Engineering a nanobody against Escherichia coli deoxyguanosinetriphosphate triphosphohydrolase

A glutamate on a helix of Escherichia coli deoxyguanosinetriphosphate triphosphohydrolase lay where two loops of a 125-residue nanobody met their target. Every verdict on binding here rests on a computed assessment of predicted structures, with nothing measured.

Target sequence: MFSHPDVEQLELQGYRVISGLLEIYRPLLSLSLSDFTELVEKERVKRFPIESRLFHKLSTRHRLAYVEAVSKLPSDSPEFPLWEYYYRCRLLQDYISGMTDLYAWDEYRRLMAVEQ

Starting nanobody: DVQLVESGGGSVQAGGSLRLSCAASGKNLRNRTFGWFRQAPGKEREGVAAGRSIDGSTYYADSVKGRFTVSLDNAENTVYLQMNSLKPEDTALYYCAAGSVLRKLNLRPEDYDYWGQGTQVTVSS

Computed backbone of the complex, before any changes:
């Protein structure tokens, strides 16, 4: 029977990669509703260069799911900003959690190398 | 920013057809809601038709449903309104508008950020 410590090390590495990806993508969550809406509509906004690059890394499928979900919300609901933010969080969570372990590791490594 | 220019208006007899065009300059309309509105003299501006390219959804006022069709040509960045079986009550100044893709599709003028100057449609008996 081998090896609780080896399994624990792999789990810690996986957690670190997923947590690191969430932190790297956090700037998309920090945009206001109006700024994120502009990014969604224009796909690239010069005053938000980092957020634009991160947005382009999200798959088209996940981005379309976000747009479809938000666009079905009642337009004049006072809770529209809350639900938009919920779906914005889901966009990131679904994208990151849908990565294979190898893809997530490669993406994290590339992003960390660029930031150095 | 989006600049919208309507064309294709004119005079036609009742029962006839017209196709309005709305050329957009600047940003692409594929990631926006587009709409057509109209205003007859002495009346409030009313929504006619709206649509959006990303999911193909459309929404029509009851008074034009089945007679009017809205569409987008992404390559030409141009919105069309095909108007069939025209009636004298369709006489109005027709406006093209663009709004957020993140709002539910609707015909409320206050939800549209960009507007053209309008093109006149006159339907005679």

Residues are numbered sequentially along each chain, not by an antibody scheme. The glutamate, target E41, was contacted by N31 and R32 of the binder's first complementarity-determining region (CDR1) and by S100 of CDR3. Nearby, binder L102 rested against target T37, Y66, V67 and V70, while CDR2 reached target V67 and S71. Each trial altered the incumbent, the best design so far, and was judged against it. All replacements were in the binder.

Trial 1. Under K27E, in CDR1, predicted binding to the target was better. The original lysine had lain against target K42, placing like charges side by side. Glutamate kept that contact and added a salt bridge, and binder R32 settled against target E41. Removing a positive charge from beside the target lysine probably helped. The variant became the incumbent.

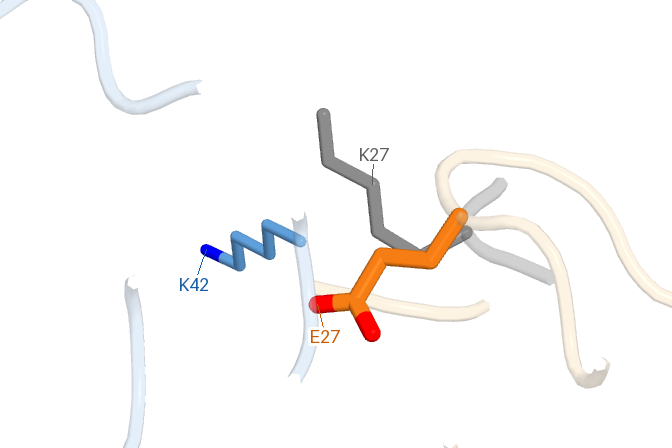
K27E beside target K42, with the old side chain in gray, the new one in orange and the target in blue. The close-ups each come from a single predicted structure, whose polar contacts are dashed; a bond that most other predictions lack is treated as absent in the text.

Trial 2. In the R108F variant, the modelled association with the target was weaker than in the incumbent. This CDR3 arginine had formed a salt bridge with target D76, whereas phenylalanine found no lasting partner. An uncharged ring cannot pair with a carboxylate as arginine does, which plausibly accounted for the loss. R108 was retained.

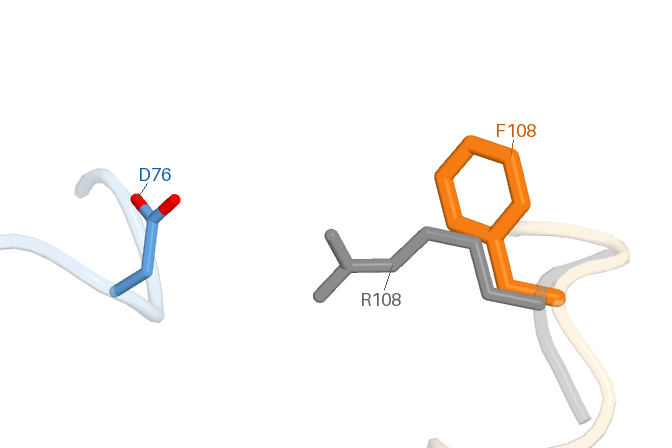
R108F shown with target D76.

Trial 3. The prediction for N31A was, in a word, worse. In CDR1, the asparagine had rested against target E41 and E43 and hydrogen-bonded to the latter. With alanine, the nanobody could not be placed reliably on the target. A methyl group has neither the reach nor the hydrogen-bond donor of an amide, so a polar anchor had probably been removed. The incumbent stood.

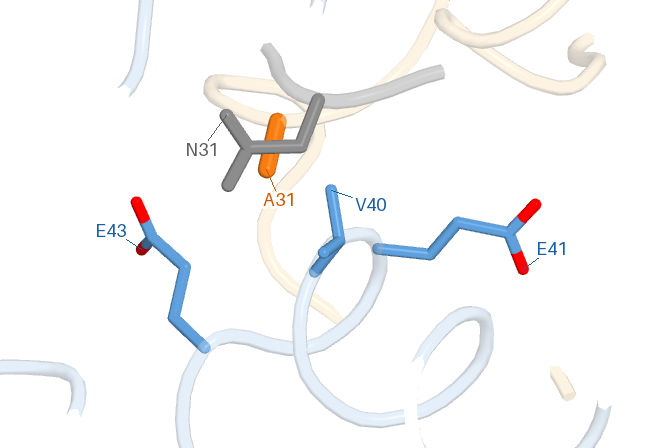
N31A shown with target V40, E41 and E43.

Trial 4. Under R30S and N31F together, computed binding was far worse. Binder R30 had made a salt bridge with target E43, alongside the contacts of N31 with target E41 and E43. The variant had no dependable binding geometry. Serine lacks the charge, and phenylalanine offers nonpolar bulk to an acidic surface, so either CDR1 replacement could have contributed. Neither was kept.

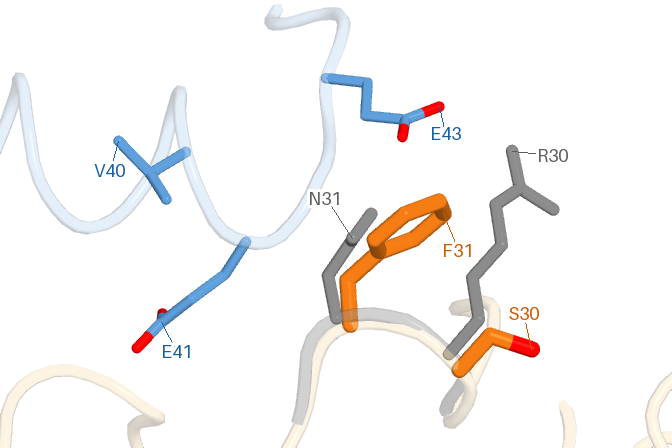
R30S and N31F, with the variant laid onto the earlier design's pose, beside target V40, E41 and E43.

Trial 5. In the variant carrying R32S and L102V, the predicted association was far weaker than in the incumbent. R32 in CDR1 had lain against target E41 and paired with its charge, while L102 in CDR3 had covered target T37, Y66, V67 and V70. No trustworthy arrangement emerged for the variant. Shortening both side chains may have cost a charge pair and hydrophobic contact at once, but the effects could not be separated. Both replacements were discarded.

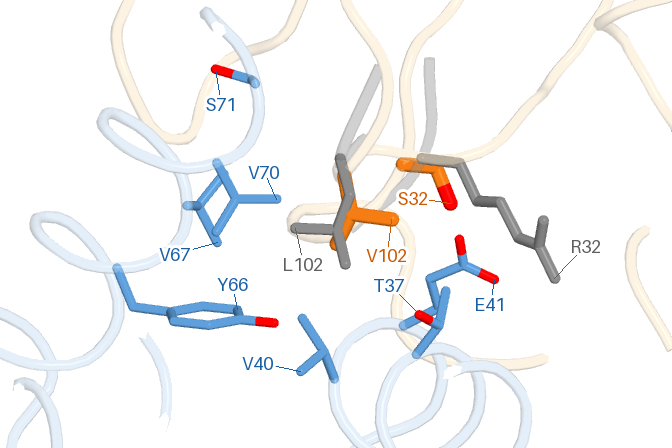
R32S and L102V among target T37, V40, E41, Y66, V67, V70 and S71.

Trial 6. The computed verdict on V101F with R108L, both in CDR3, was simply far worse. Binder V101 had touched target V67, and R108 had paired with target D76. Afterwards the nanobody's position was uncertain. Leucine could not preserve the salt bridge, echoing trial 2, and the ring at position 101 may have been too bulky, although it was not tested alone. The incumbent was unchanged.

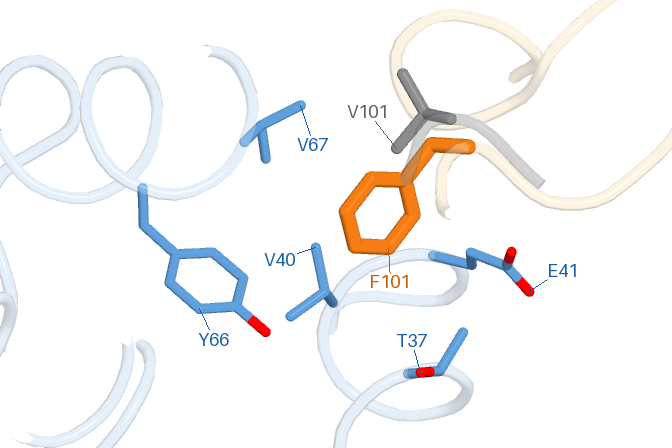
V101F among target T37, V40, E41, Y66 and V67.

Trial 7. Under S100N and V101I, in CDR3, binding was predicted to be better. Serine had hydrogen-bonded to target E41, whereas asparagine only grazed target T37 and E41. Isoleucine kept valine's contact with target V67, leaned on E41 as well and hydrogen-bonded to it through the backbone. Elsewhere, binder N31 ceased to rest against target E43. The closer fit at position 101 may have outweighed the losses, though the credit belonged to the pair. Both were carried forward.

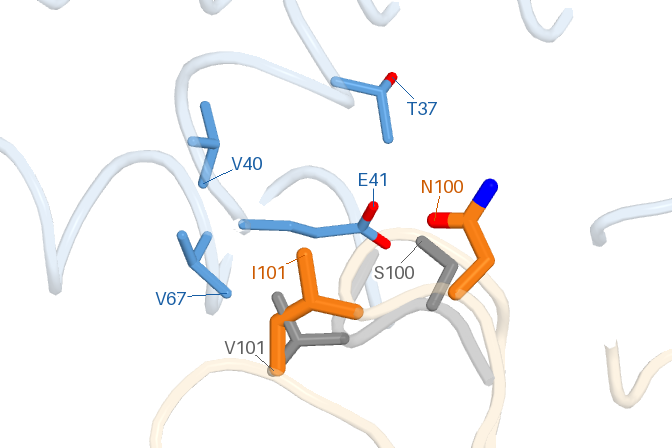
S100N and V101I beside target T37, V40, E41 and V67.

Trial 8. In the I54L and L102Q variant, the modelled hold on the target was much weaker than in the incumbent. I54 in CDR2 had contacted target L64 and V67, and L102 had occupied the largely nonpolar patch around target Y66 and V70. The new complex was too uncertain to interpret. Burying glutamine's amide on that patch would probably be costly, but altered branching at position 54 could also have mattered. Neither replacement survived.

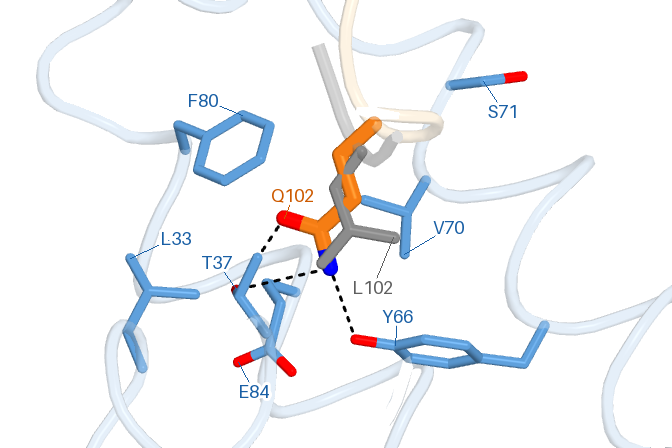
L102Q among target L33, T37, Y66, V70, S71, F80 and E84.

Trial 9. Summed up in one word, the prediction for R103H was better. In the incumbent, this CDR3 arginine had lain against S75 in a target loop and formed a salt bridge with target D76. Histidine kept only the S75 contact. Binder I101 gained contact with target V40, but binder K104 lost a backbone hydrogen bond to S75, and binder D55 came near the like charge of target E68. These mixed changes did not readily explain the gain. H103 joined the incumbent.

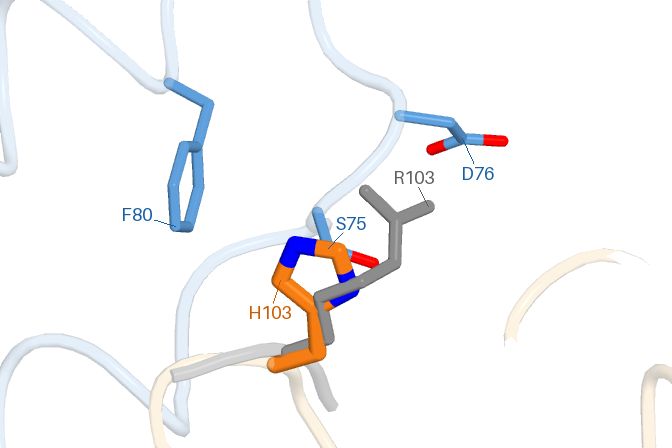
R103H shown with target S75, D76 and F80.

Trial 10. Under R32G and R108Y, expected binding was far worse. The arginines, in CDR1 and CDR3, had formed salt bridges with target E41 and D76 respectively, and without them no reliable docking was found. Neither new residue carries a positive charge, and glycine can also loosen a loop. Lost charge complementarity was the likely cause, and both arginines stayed.

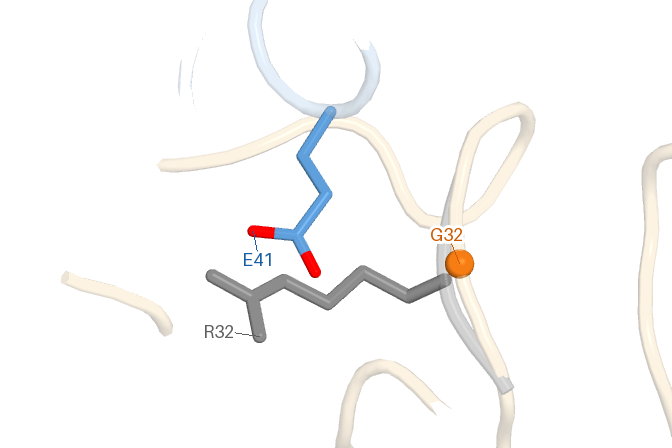
R32G, with the variant laid onto the earlier design's pose, beside target E41.

Trial 11. In the variant combining I101V and L102F, the computed association was far weaker than in the incumbent. Binder I101 had engaged target V40 and E41, while L102 had sat against target T37, Y66 and V70. The altered nanobody had no well-defined placement. Earlier designs had accommodated valine at position 101, suggesting that the rigid ring at 102 fitted poorly, although this trial could not establish that. The incumbent remained.

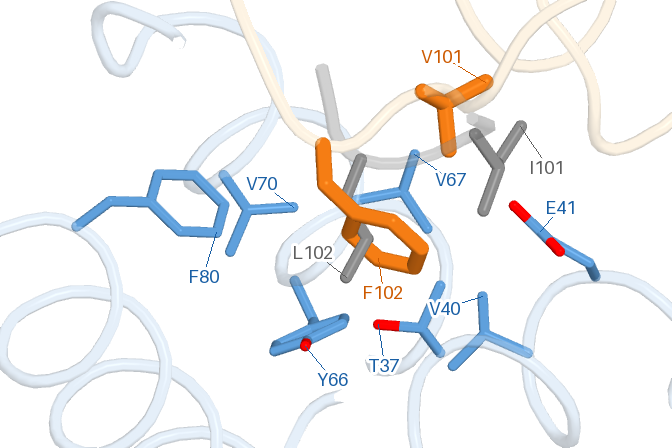
I101V and L102F among target T37, V40, E41, Y66, V67, V70 and F80.

Trial 12. The predicted effect of E27Q was, in a word, neutral. In the incumbent's model, glutamate lay against target K42 without the earlier salt bridge, and glutamine made the same contact. Their roughly equal performance suggested that a negative charge was dispensable here, and that trial 1 had profited mainly from removing lysine. E27 was kept.

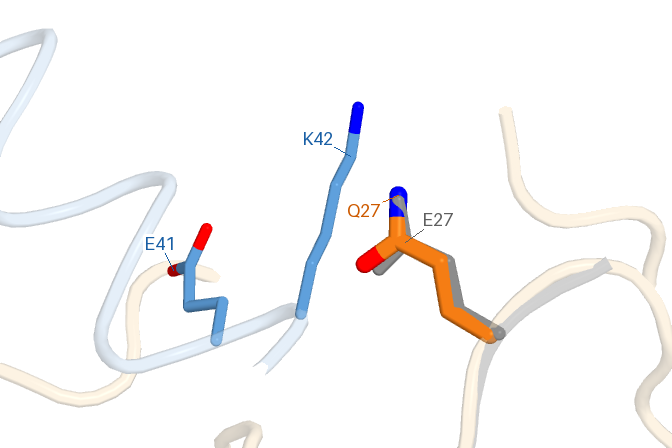
E27Q beside target E41 and K42.

Trial 13. Under E27D, modelled binding was worse. Aspartate preserved the charge but, being one methylene shorter, only brushed target K42, against which glutamate had rested. Taken with the glutamine result, this implied that reach mattered more than negative charge at this CDR1 position. The replacement was dropped.

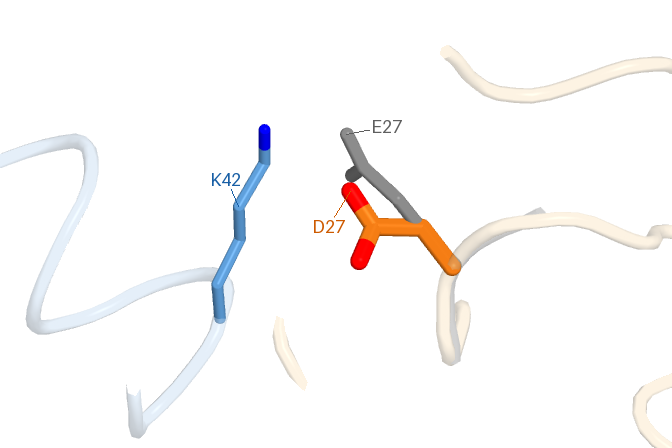
E27D beside target K42.

Trial 14. In the variant with I54M and D55N, both in CDR2, the predicted association was stronger than in the incumbent. Methionine preserved isoleucine's contact with target V67. Aspartate had pressed against the similarly charged target E68, whereas asparagine hydrogen-bonded to it. Binder I101 also regained contact with target V67. Exchanging repulsion for a hydrogen bond was a plausible explanation, though methionine's share could not be separated. Both replacements entered the incumbent.

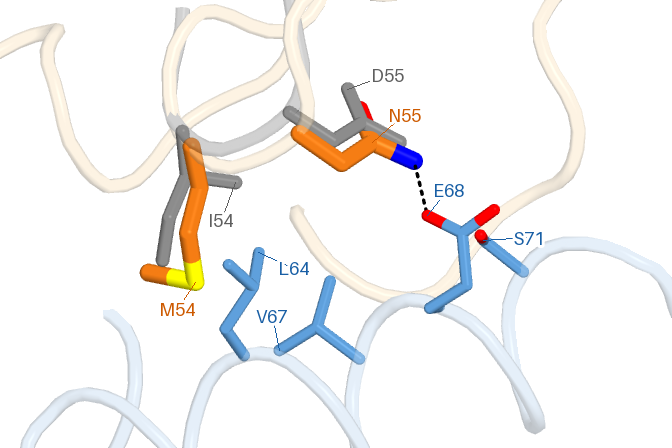
I54M and D55N among target L64, V67, E68 and S71.

Trial 15. Put briefly, the prediction for N31S with R32Q was far worse. Binder N31 had hydrogen-bonded to target E43 and to the backbone of target E41, while R32 had paired with the E41 carboxylate. The variant's orientation on the target was unresolved. Both new CDR1 residues were polar, but serine is shorter and glutamine uncharged, so polarity alone appeared insufficient. Neither was adopted.

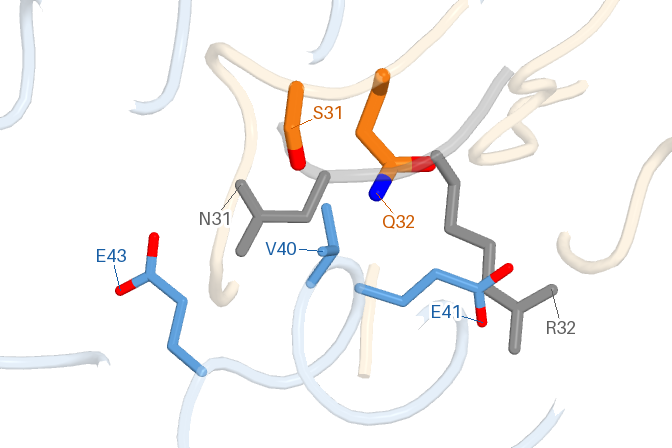
N31S and R32Q beside target V40, E41 and E43.

Trial 16. Under N28Q in CDR1 and G99S in CDR3, computed binding was far worse. Each original residue had made only glancing contact with target E41, yet the variant could not be positioned with any assurance. The contacts did not explain so large a loss. Glycine and asparagine tolerate unusual backbone angles, so one or both may have supported loop shape. The incumbent was retained.

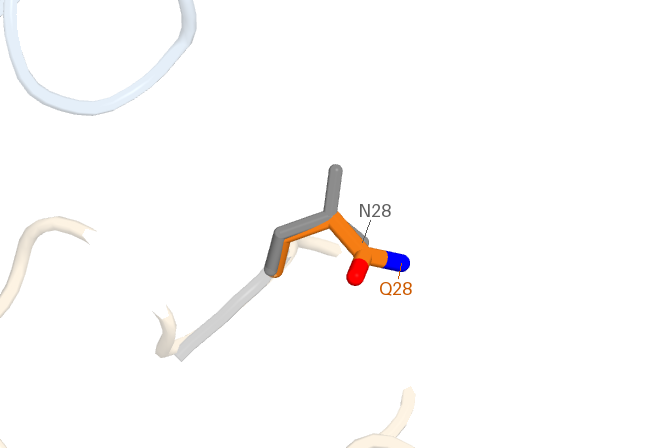
N28Q, with the variant laid onto the earlier design's pose and no target residue near enough to be drawn.

The best design overall came from trial 14 and carried K27E, I54M, D55N, S100N, V101I and R103H. It was predicted to bind far better than the starting nanobody, and its interface was modelled with confidence.

Final nanobody: DVQLVESGGGSVQAGGSLRLSCAASGENLRNRTFGWFRQAPGKEREGVAAGRSMNGSTYYADSVKGRFTVSLDNAENTVYLQMNSLKPEDTALYYCAAGNILHKLNLRPEDYDYWGQGTQVTVSS

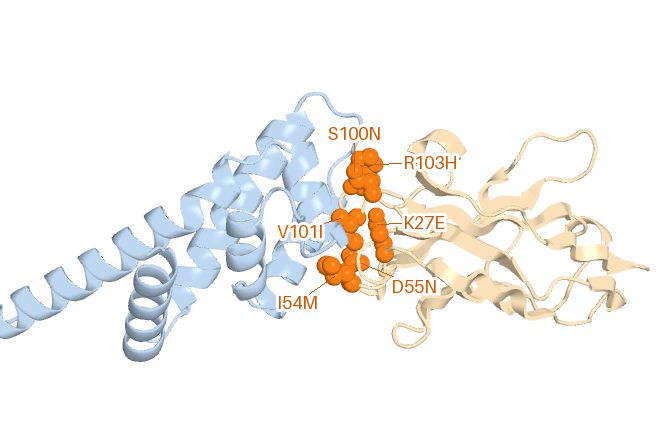
The whole final complex, with the target in pale blue, the binder in pale orange and side chains that differ from the start as orange spheres.

The predictions favored a binder that met target E41 and E43 with positive charges and hydrogen-bond donors, supplied by binder R30, N31 and R32. Beside target K42, they preferred glutamate or glutamine at binder position 27 to lysine or the shorter aspartate. Across the helical surface formed by target T37, V40, Y66, V67 and V70, they favored nonpolar, nonaromatic side chains: binder I101 (introduced with N100), L102 and M54. The neutral amide of binder N55, introduced with M54, appeared to suit target E68, and histidine was preferred to arginine at binder position 103, against target S75.

The predictions disfavored removing binder R108, although its salt bridge with target D76 was not among the final contacts. The largest predicted losses all came from paired replacements, so the warnings are less certain for any single position: avoid stripping charge or hydrogen bonds from binder residues 30 to 32, putting a ring at 101, making 102 smaller, polar or aromatic, or disturbing N28 and G99 together.